Biochemist: The target is a helix-turn-helix domain from Thermoanaerobacter: MEERGRLFGIILKAKQGDKEAIEEIIKRFESLIMGSIKDVDEEIKEELRQDLIEIIIKAVKNFKTN

The starting design is an 84-residue minibinder: PKEKVKKLLNKLWDRMKKEQGIEVSEEQKEITIEAAEKGMKGELKNYDEVRNYLKKELGDNVDPLTLFKLSIVARVAILILKSQ

In silico complex, binder last:
Amino acid sequence: MEERGRLFGIILKAKQGDKEAIEEIIKRFESLIMGSIKDVDEEIKEELRQDLIEIIIKAVKNFKTN
Amino acid sequence: PKEKVKKLLNKLWDRMKKEQGIEVSEEQKEITIEAAEKGMKGELKNYDEVRNYLKKELGDNVDPLTLFKLSIVARVAILILKSQ
């Protein structure tokens, strides 16, 4: 399954309120981001994790298919 | 400050390519770095302002998935760097 096509479909499900889809998007970006900031304090990582949830909800809401 | 933005975003680009097979053009990288720099200066204050800047600079025909990814990455980079 191609990564682009799978992410696109997951975002569409998330726009429809699919909570598992929202959680999958969060998990993907969390993995990407946390792997890139190994030297950052754990307290900051926890705050960032919560900020990321808010960011992704906003991004999904603003996602346009065209 | 610009060097810190570039260093962080370069790590994110490398990881996106290796783990998710996502390619970002050099032009897209530079525009995203500029968005993050503006966010660090307080010129882009939230996700919506970051996204609107990127859409304008990348062009009206930018791929929606590209805009989605770059907007999230730029906003997160701003938050990480401001926390330090």

Where do they meet?

Structural biologist: On a largely hydrophobic face of the target's helices. Binder helix 4 lays Phe68, Ile72, Val76 and Ile80 across a surface that includes target Phe29, Ile33, Leu48, Ile55, Ala59 and Phe63. Binder helix 1 lies along target Leu32 to Ser36, and helix 3 meets target Lys58 and Asn62. All the structures and outcomes here are computed predictions, not measurements.

Biochemist: With that design as the baseline, would p.Leu12Asn/p.Arg15Glu/p.Glu19Gln be a gain or a loss for binding?

Structural biologist: A predicted loss. In helix 1, Asn12 trades leucine's packing on target Ile33 and Ser36 for contact with Leu32 and a hydrogen bond to Ser36. Glu15 loses arginine's packing and its hydrogen bond to the target Gly35 backbone, while Gln19 stays peripheral. Poorer coverage of this edge may be responsible, though no swap is isolated.

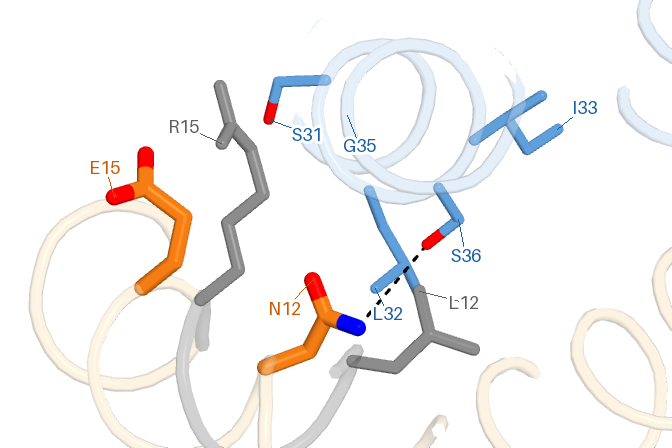
The p.Leu12Asn/p.Arg15Glu swaps, with old side chains gray and new ones orange, beside target Leu32, Ile33, Gly35 and Ser36 in blue. Dashes in these pictures mark polar contacts in a single prediction; only those that persist from model to model count as bonds in the text.

Biochemist: How does p.Arg75Trp compare with the baseline?

Structural biologist: It probably matches it. Both side chains rest against target Ile55 from helix 4, so the ring seems to offer little beyond arginine's aliphatic stem.

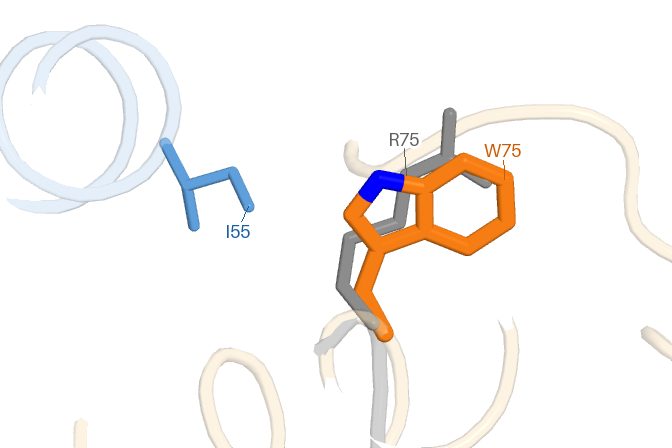
The p.Arg75Trp swap beside target Ile55.

Biochemist: Which way does p.Asp63Ile/p.Val73Ala/p.Ser83Tyr shift affinity?

Structural biologist: Neither way; predicted affinity is about unchanged. The binder loop loses Asp63's salt bridge to target Arg4, and Ala73 gives up a marginal contact. Near the end of helix 4, Tyr83 reaches target Ile44, Glu47 and Asp51, hydrogen bonding to the last. Gains and losses may cancel.

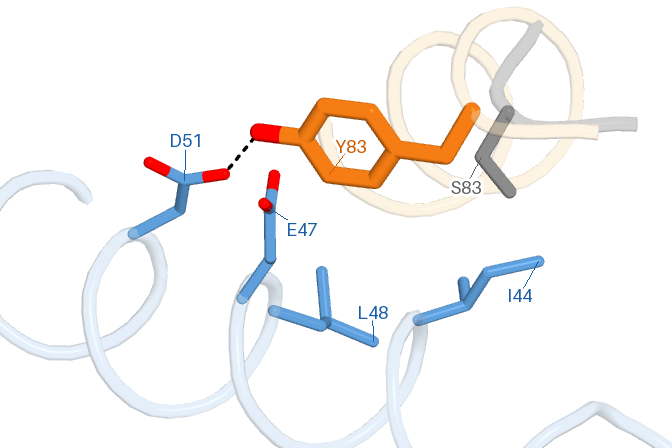
The p.Ser83Tyr swap with target Ile44, Glu47, Leu48 and Asp51.

Biochemist: Is the p.Leu58Phe candidate likely to gain or lose affinity?

Structural biologist: Neither; affinity is expected to hold. This helix 3 position makes no lasting target contact with either side chain.

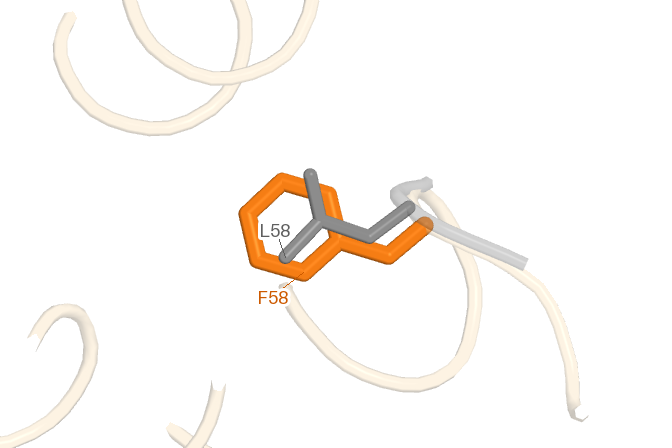
The p.Leu58Phe swap, with no target residue close enough to draw.

Biochemist: Does p.Leu8Val/p.Leu12Lys/p.Phe68Met reduce affinity?

Structural biologist: Yes, predicted affinity decreases. Binder Phe68 sits among target Ile11, Ile25, Phe29, Ala59, Val60 and Phe63, and methionine no longer reaches Ile25 or Val60. In helix 1, Val8 is out of contact, and Lys12 leaves target Ile33 for Leu32 and a hydrogen bond to Ser36. A flexible chain plausibly fills the pocket less well than a ring, but helix 1 may share the blame.

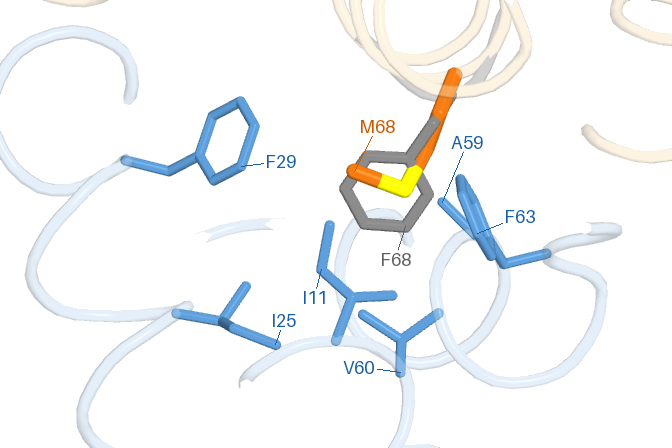
The p.Phe68Met swap among target Ile11, Ile25, Phe29, Ala59, Val60 and Phe63.

Biochemist: Would p.Leu12Val/p.Pro64Val/p.Leu65His be a gain or a loss?

Structural biologist: Neither one, as modelled. Val12 shifts from target Ile33 and Ser36 to Leu32. At the start of helix 4, Val64 keeps target Phe63 and exchanges Lys64 for Phe8, while His65 keeps target Arg4 but loses Leu7. The packing seems rearranged rather than improved.

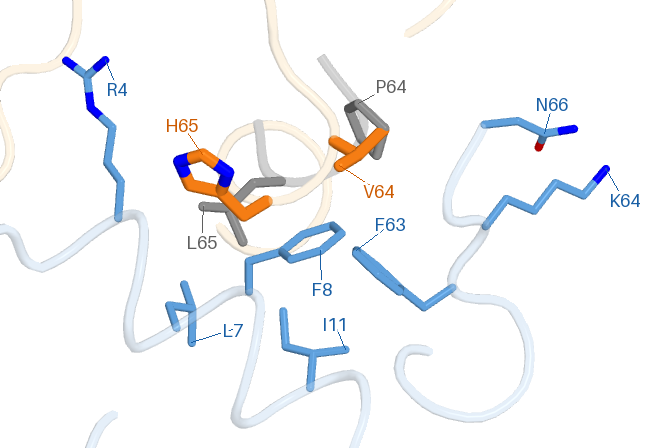
The p.Pro64Val/p.Leu65His swaps near target Arg4, Leu7, Phe8, Phe63 and Lys64.

Biochemist: How does p.Lys11Pro/p.Arg15Ile/p.Ile72Phe fare against the baseline?

Structural biologist: It is predicted to underperform by a wide margin. No reliable bound arrangement emerges, so there are no new contacts to interpret. Proline could disrupt helix 1, Ile15 cannot make arginine's side-chain hydrogen bond, and Phe72 might crowd the space isoleucine occupies between target Phe29, Ile55 and Ala59.

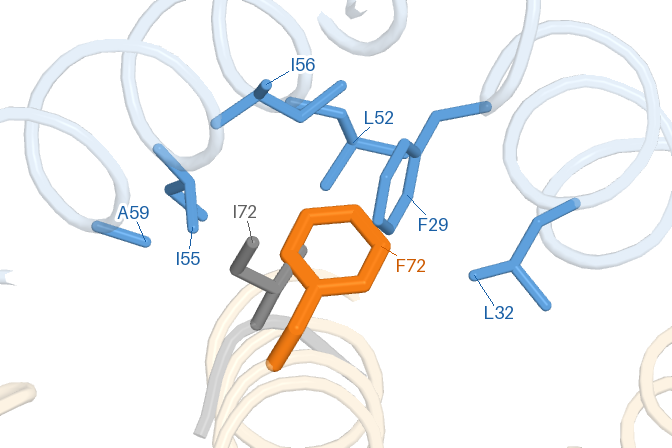
The p.Ile72Phe swap with target Phe29, Ile55, Ile56 and Ala59.

Biochemist: In which direction does p.Arg15Leu/p.Phe68Leu/p.Ile72Val move affinity?

Structural biologist: Downward; predicted affinity drops sharply. Leu68 retains only target Ala59 and Phe63, and Val72 only target Phe29. Leu15 still lies against target Leu32 and Gly35, without the hydrogen bond. My inference is that shrinking neighbouring side chains on helix 4 leaves the hydrophobic centre underfilled.

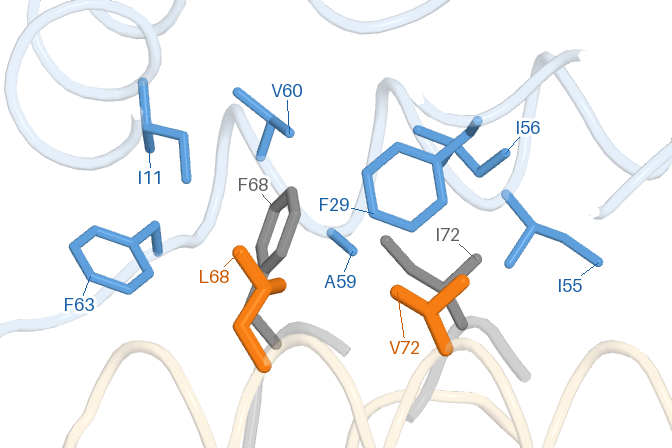
The p.Phe68Leu/p.Ile72Val swaps among target Ile11, Phe29, Ile55, Ala59 and Phe63.

Biochemist: Should p.Glu34Lys gain or lose affinity?

Structural biologist: Likely neither; computed affinity holds. The charge reversal is on binder helix 2, where neither residue consistently touches the target.

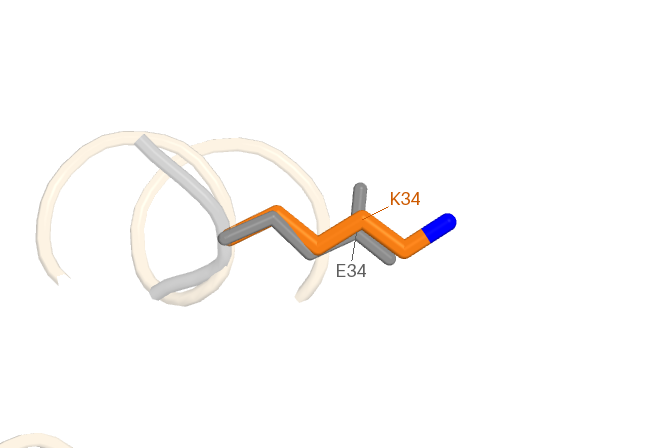
The p.Glu34Lys swap, with no target residue near enough to show.

Biochemist: Does p.Gln20Phe lower affinity?

Structural biologist: No, modelled affinity seems steady. Gln20 in helix 1 only grazes target Glu3, whereas phenylalanine meets target Leu7, Arg28, Phe29 and Leu32. Binder Leu12 loses target Ile33, however, which may offset the added packing.

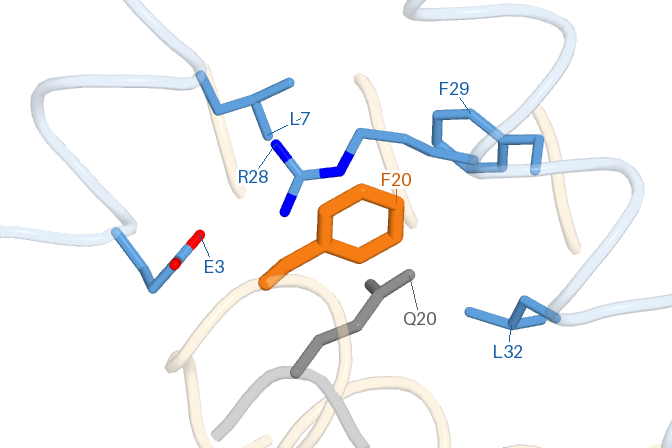
The p.Gln20Phe swap near target Glu3, Leu7, Arg28, Phe29 and Leu32.

Biochemist: Is p.Leu12Phe/p.Phe68Tyr/p.Ile80Gly a gain or a loss?

Structural biologist: A large predicted loss. The binder cannot be placed with confidence, so explanations are conjecture. Tyr68 could bury a hydroxyl in a nonpolar pocket, Phe12 adds bulk near target Ile33 and Ser36, and Gly80 removes the side chain that covers target Ile37 and Leu48.

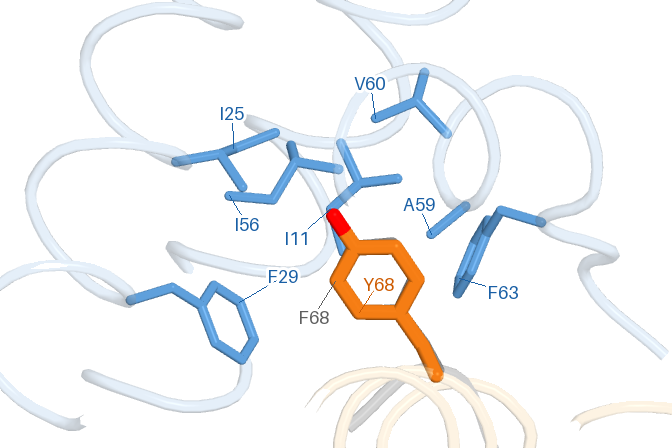
The p.Phe68Tyr swap with target Ile11, Ile25, Phe29, Val60 and Phe63.

Biochemist: How does p.Trp13Phe/p.Arg51Tyr/p.Val76Gly compare with the baseline?

Structural biologist: It probably matches it, so the starting design remains the baseline. Binder position 13 stays out of contact, and Tyr51 in helix 3 preserves arginine's packing and hydrogen bond to the target Asn62 backbone. Gly76 gives up target Ile33 and Leu48; the contacts do not clearly explain why that is tolerated.

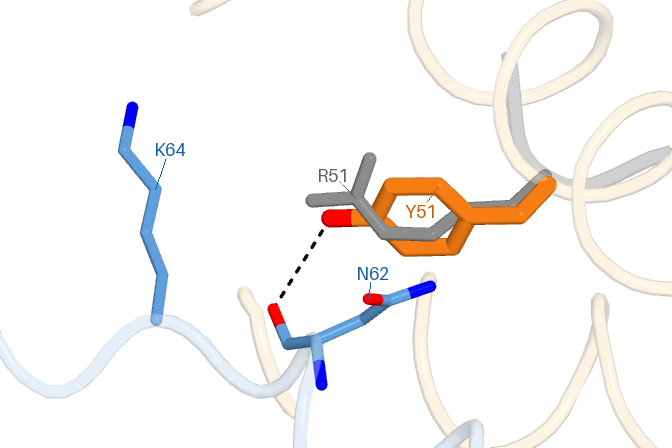
The p.Arg51Tyr swap beside target Asn62 and Lys64.

Biochemist: Which way does p.Val76Phe shift affinity?

Structural biologist: Upward; predicted affinity rises. Valine touches target Ile33 and Leu48, while the ring spans target Leu32, Ile33, Leu52, Ile55 and Ile56, apparently filling this hydrophobic groove more fully. Helix 1 contacts also change: binder Lys11 forms a salt bridge with target Asp39, and binder Arg15 and Glu19 hydrogen bond to target Ser31. This candidate becomes the baseline.

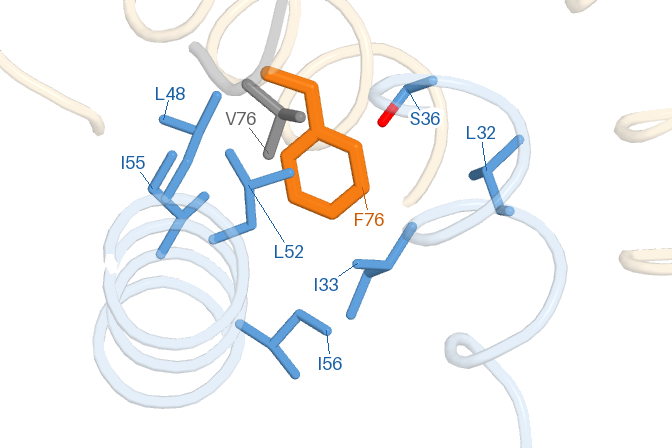
The p.Val76Phe swap among target Leu32, Ile33, Leu48, Leu52, Ile55 and Ile56.

Biochemist: Is p.Arg51Phe likely to gain or lose affinity?

Structural biologist: It is expected to lose affinity. In this baseline, binder Arg51 leans on target Lys64, and phenylalanine finds no stable partner. Since tyrosine is tolerated in the earlier combination, a polar tip may matter here.

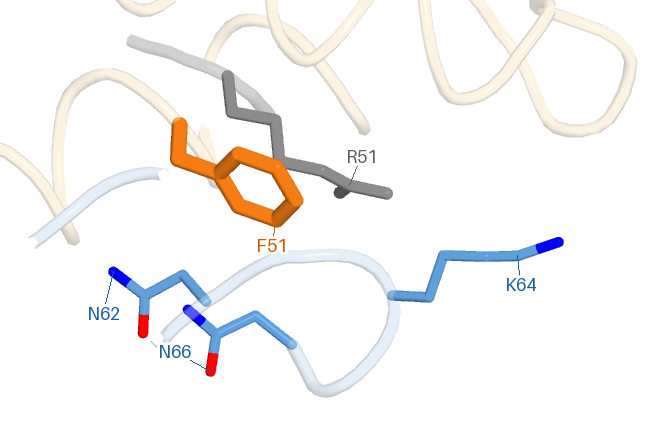
The p.Arg51Phe swap near target Asn62, Lys64 and Asn66.

Biochemist: Does p.Leu65Trp reduce affinity?

Structural biologist: Yes, it seems to decrease in the prediction. Tryptophan keeps leucine's contacts with target Arg4, Leu7, Phe8 and Phe63 and adds Ile11, so local packing does not explain it. The cost may lie in helix 1, where binder Arg15 loses its hydrogen bond to target Ser31 and approaches the similarly charged target Lys38.

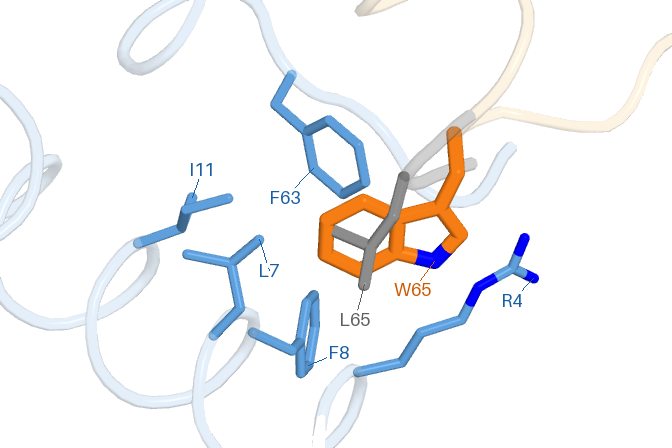
The p.Leu65Trp swap with target Arg4, Leu7, Phe8, Ile11 and Phe63.

Biochemist: Would p.Gln20Asp/p.Ile72Leu/p.Phe76His be a gain or a loss?

Structural biologist: A heavy loss, as computed. Asp20 forms a salt bridge with target Arg28, and Leu72 adds target Ile55 and Ile56. But His76 loses target Leu32 and Ile56, and the salt bridge to target Asp39 disappears. Burying polar histidine in a hydrophobic groove is a plausible cost, though the other swaps may contribute.

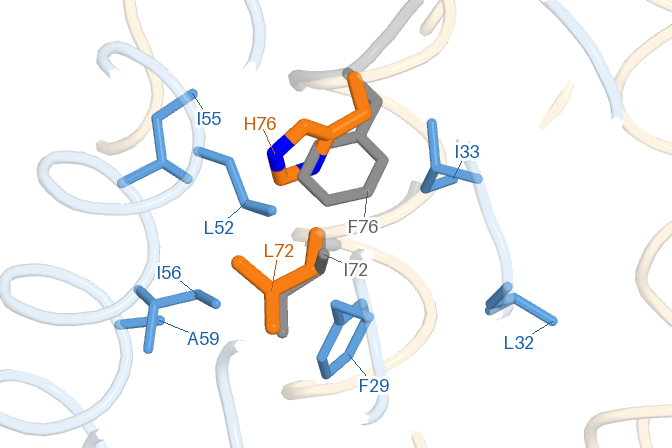
The p.Ile72Leu/p.Phe76His swaps among target Phe29, Leu32, Ile33, Leu52, Ile55 and Ile56.

Biochemist: How does p.Ile80Tyr fare against the baseline?

Structural biologist: It probably underperforms. Late in helix 4, Ile80 nestles against target Ser36, Ile37, Leu48 and Leu52. Tyrosine picks up target Val40 but leaves Ser36 and Leu52, and helix 1 again loses the bridge to target Asp39. A compact aliphatic side chain seems to fit better.

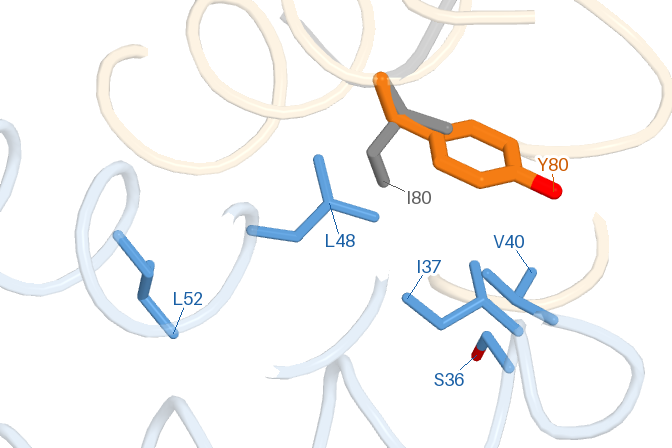
The p.Ile80Tyr swap near target Ser36, Ile37, Val40, Leu48 and Leu52.

Biochemist: In which direction does p.Glu34Lys/p.Lys69Ser/p.Phe76Val move affinity?

Structural biologist: Upward; predicted affinity rises, and this candidate becomes the baseline. In helix 4, Ser69 settles against target Phe29, which lysine only brushes. Val76 returns to target Ile33 and Leu48, and Lys34 remains out of contact. Binder Leu12 regains target Ile33, and binder Gln20 makes a backbone-to-backbone hydrogen bond with target Arg4.

Val76 is the starting residue and p.Glu34Lys alone changes little, which points to Ser69, perhaps helped by Lys34. A short side chain may let the surfaces close together, but no candidate tests that swap alone.

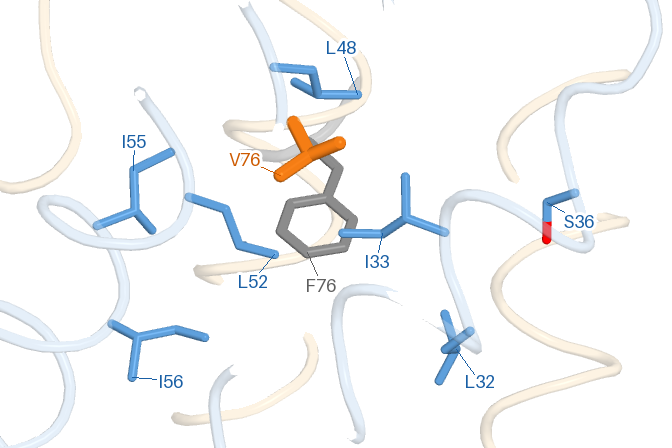
The p.Phe76Val swap among target Leu32, Ile33, Leu48, Leu52 and Ile55.

Biochemist: Which design is best overall?

Structural biologist: That one, which differs from the start only by p.Glu34Lys/p.Lys69Ser. It is predicted to bind far better than the start, with a confidently modelled interface. Its sequence is: PKEKVKKLLNKLWDRMKKEQGIEVSEEQKEITIKAAEKGMKGELKNYDEVRNYLKKELGDNVDPLTLFSLSIVARVAILILKSQ

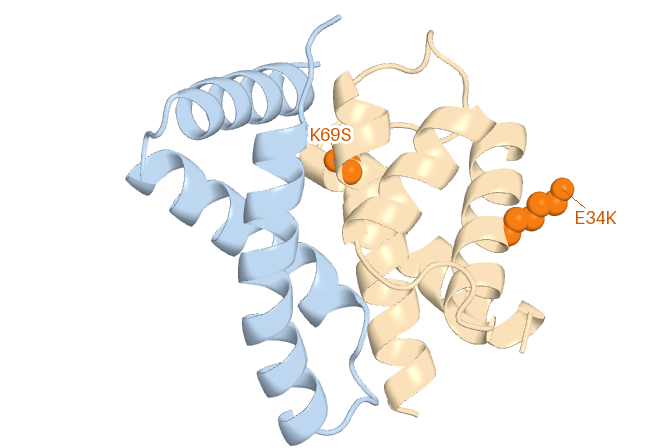
The final complex, with the target pale blue, the binder pale orange and the p.Glu34Lys/p.Lys69Ser side chains as orange spheres.

Biochemist: So what does this target want from a binder?

Structural biologist: The predictions favor a well-fitted hydrophobic stripe on helix 4: Phe68 in the pocket around target Phe29 and Phe63, Ile72 beside it, and Ile80 against target Ile37 and Leu48. A small serine appears to suit binder position 69. At position 76, phenylalanine beats valine in the starting design, but the best design has valine, and Phe76 with Ser69 is untested.

Around that stripe, they favor binder Leu12 on target Ile33, Arg15 able to hydrogen bond from helix 1, and a polar-tipped residue at binder position 51 near target Asn62. They disfavor Trp65 and Tyr80, as well as combinations that shrink positions 68 and 72, put polar groups at 68 or 76, or place proline within helix 1. Extra contact at the rim, as with binder Phe20, brings no predicted gain by itself.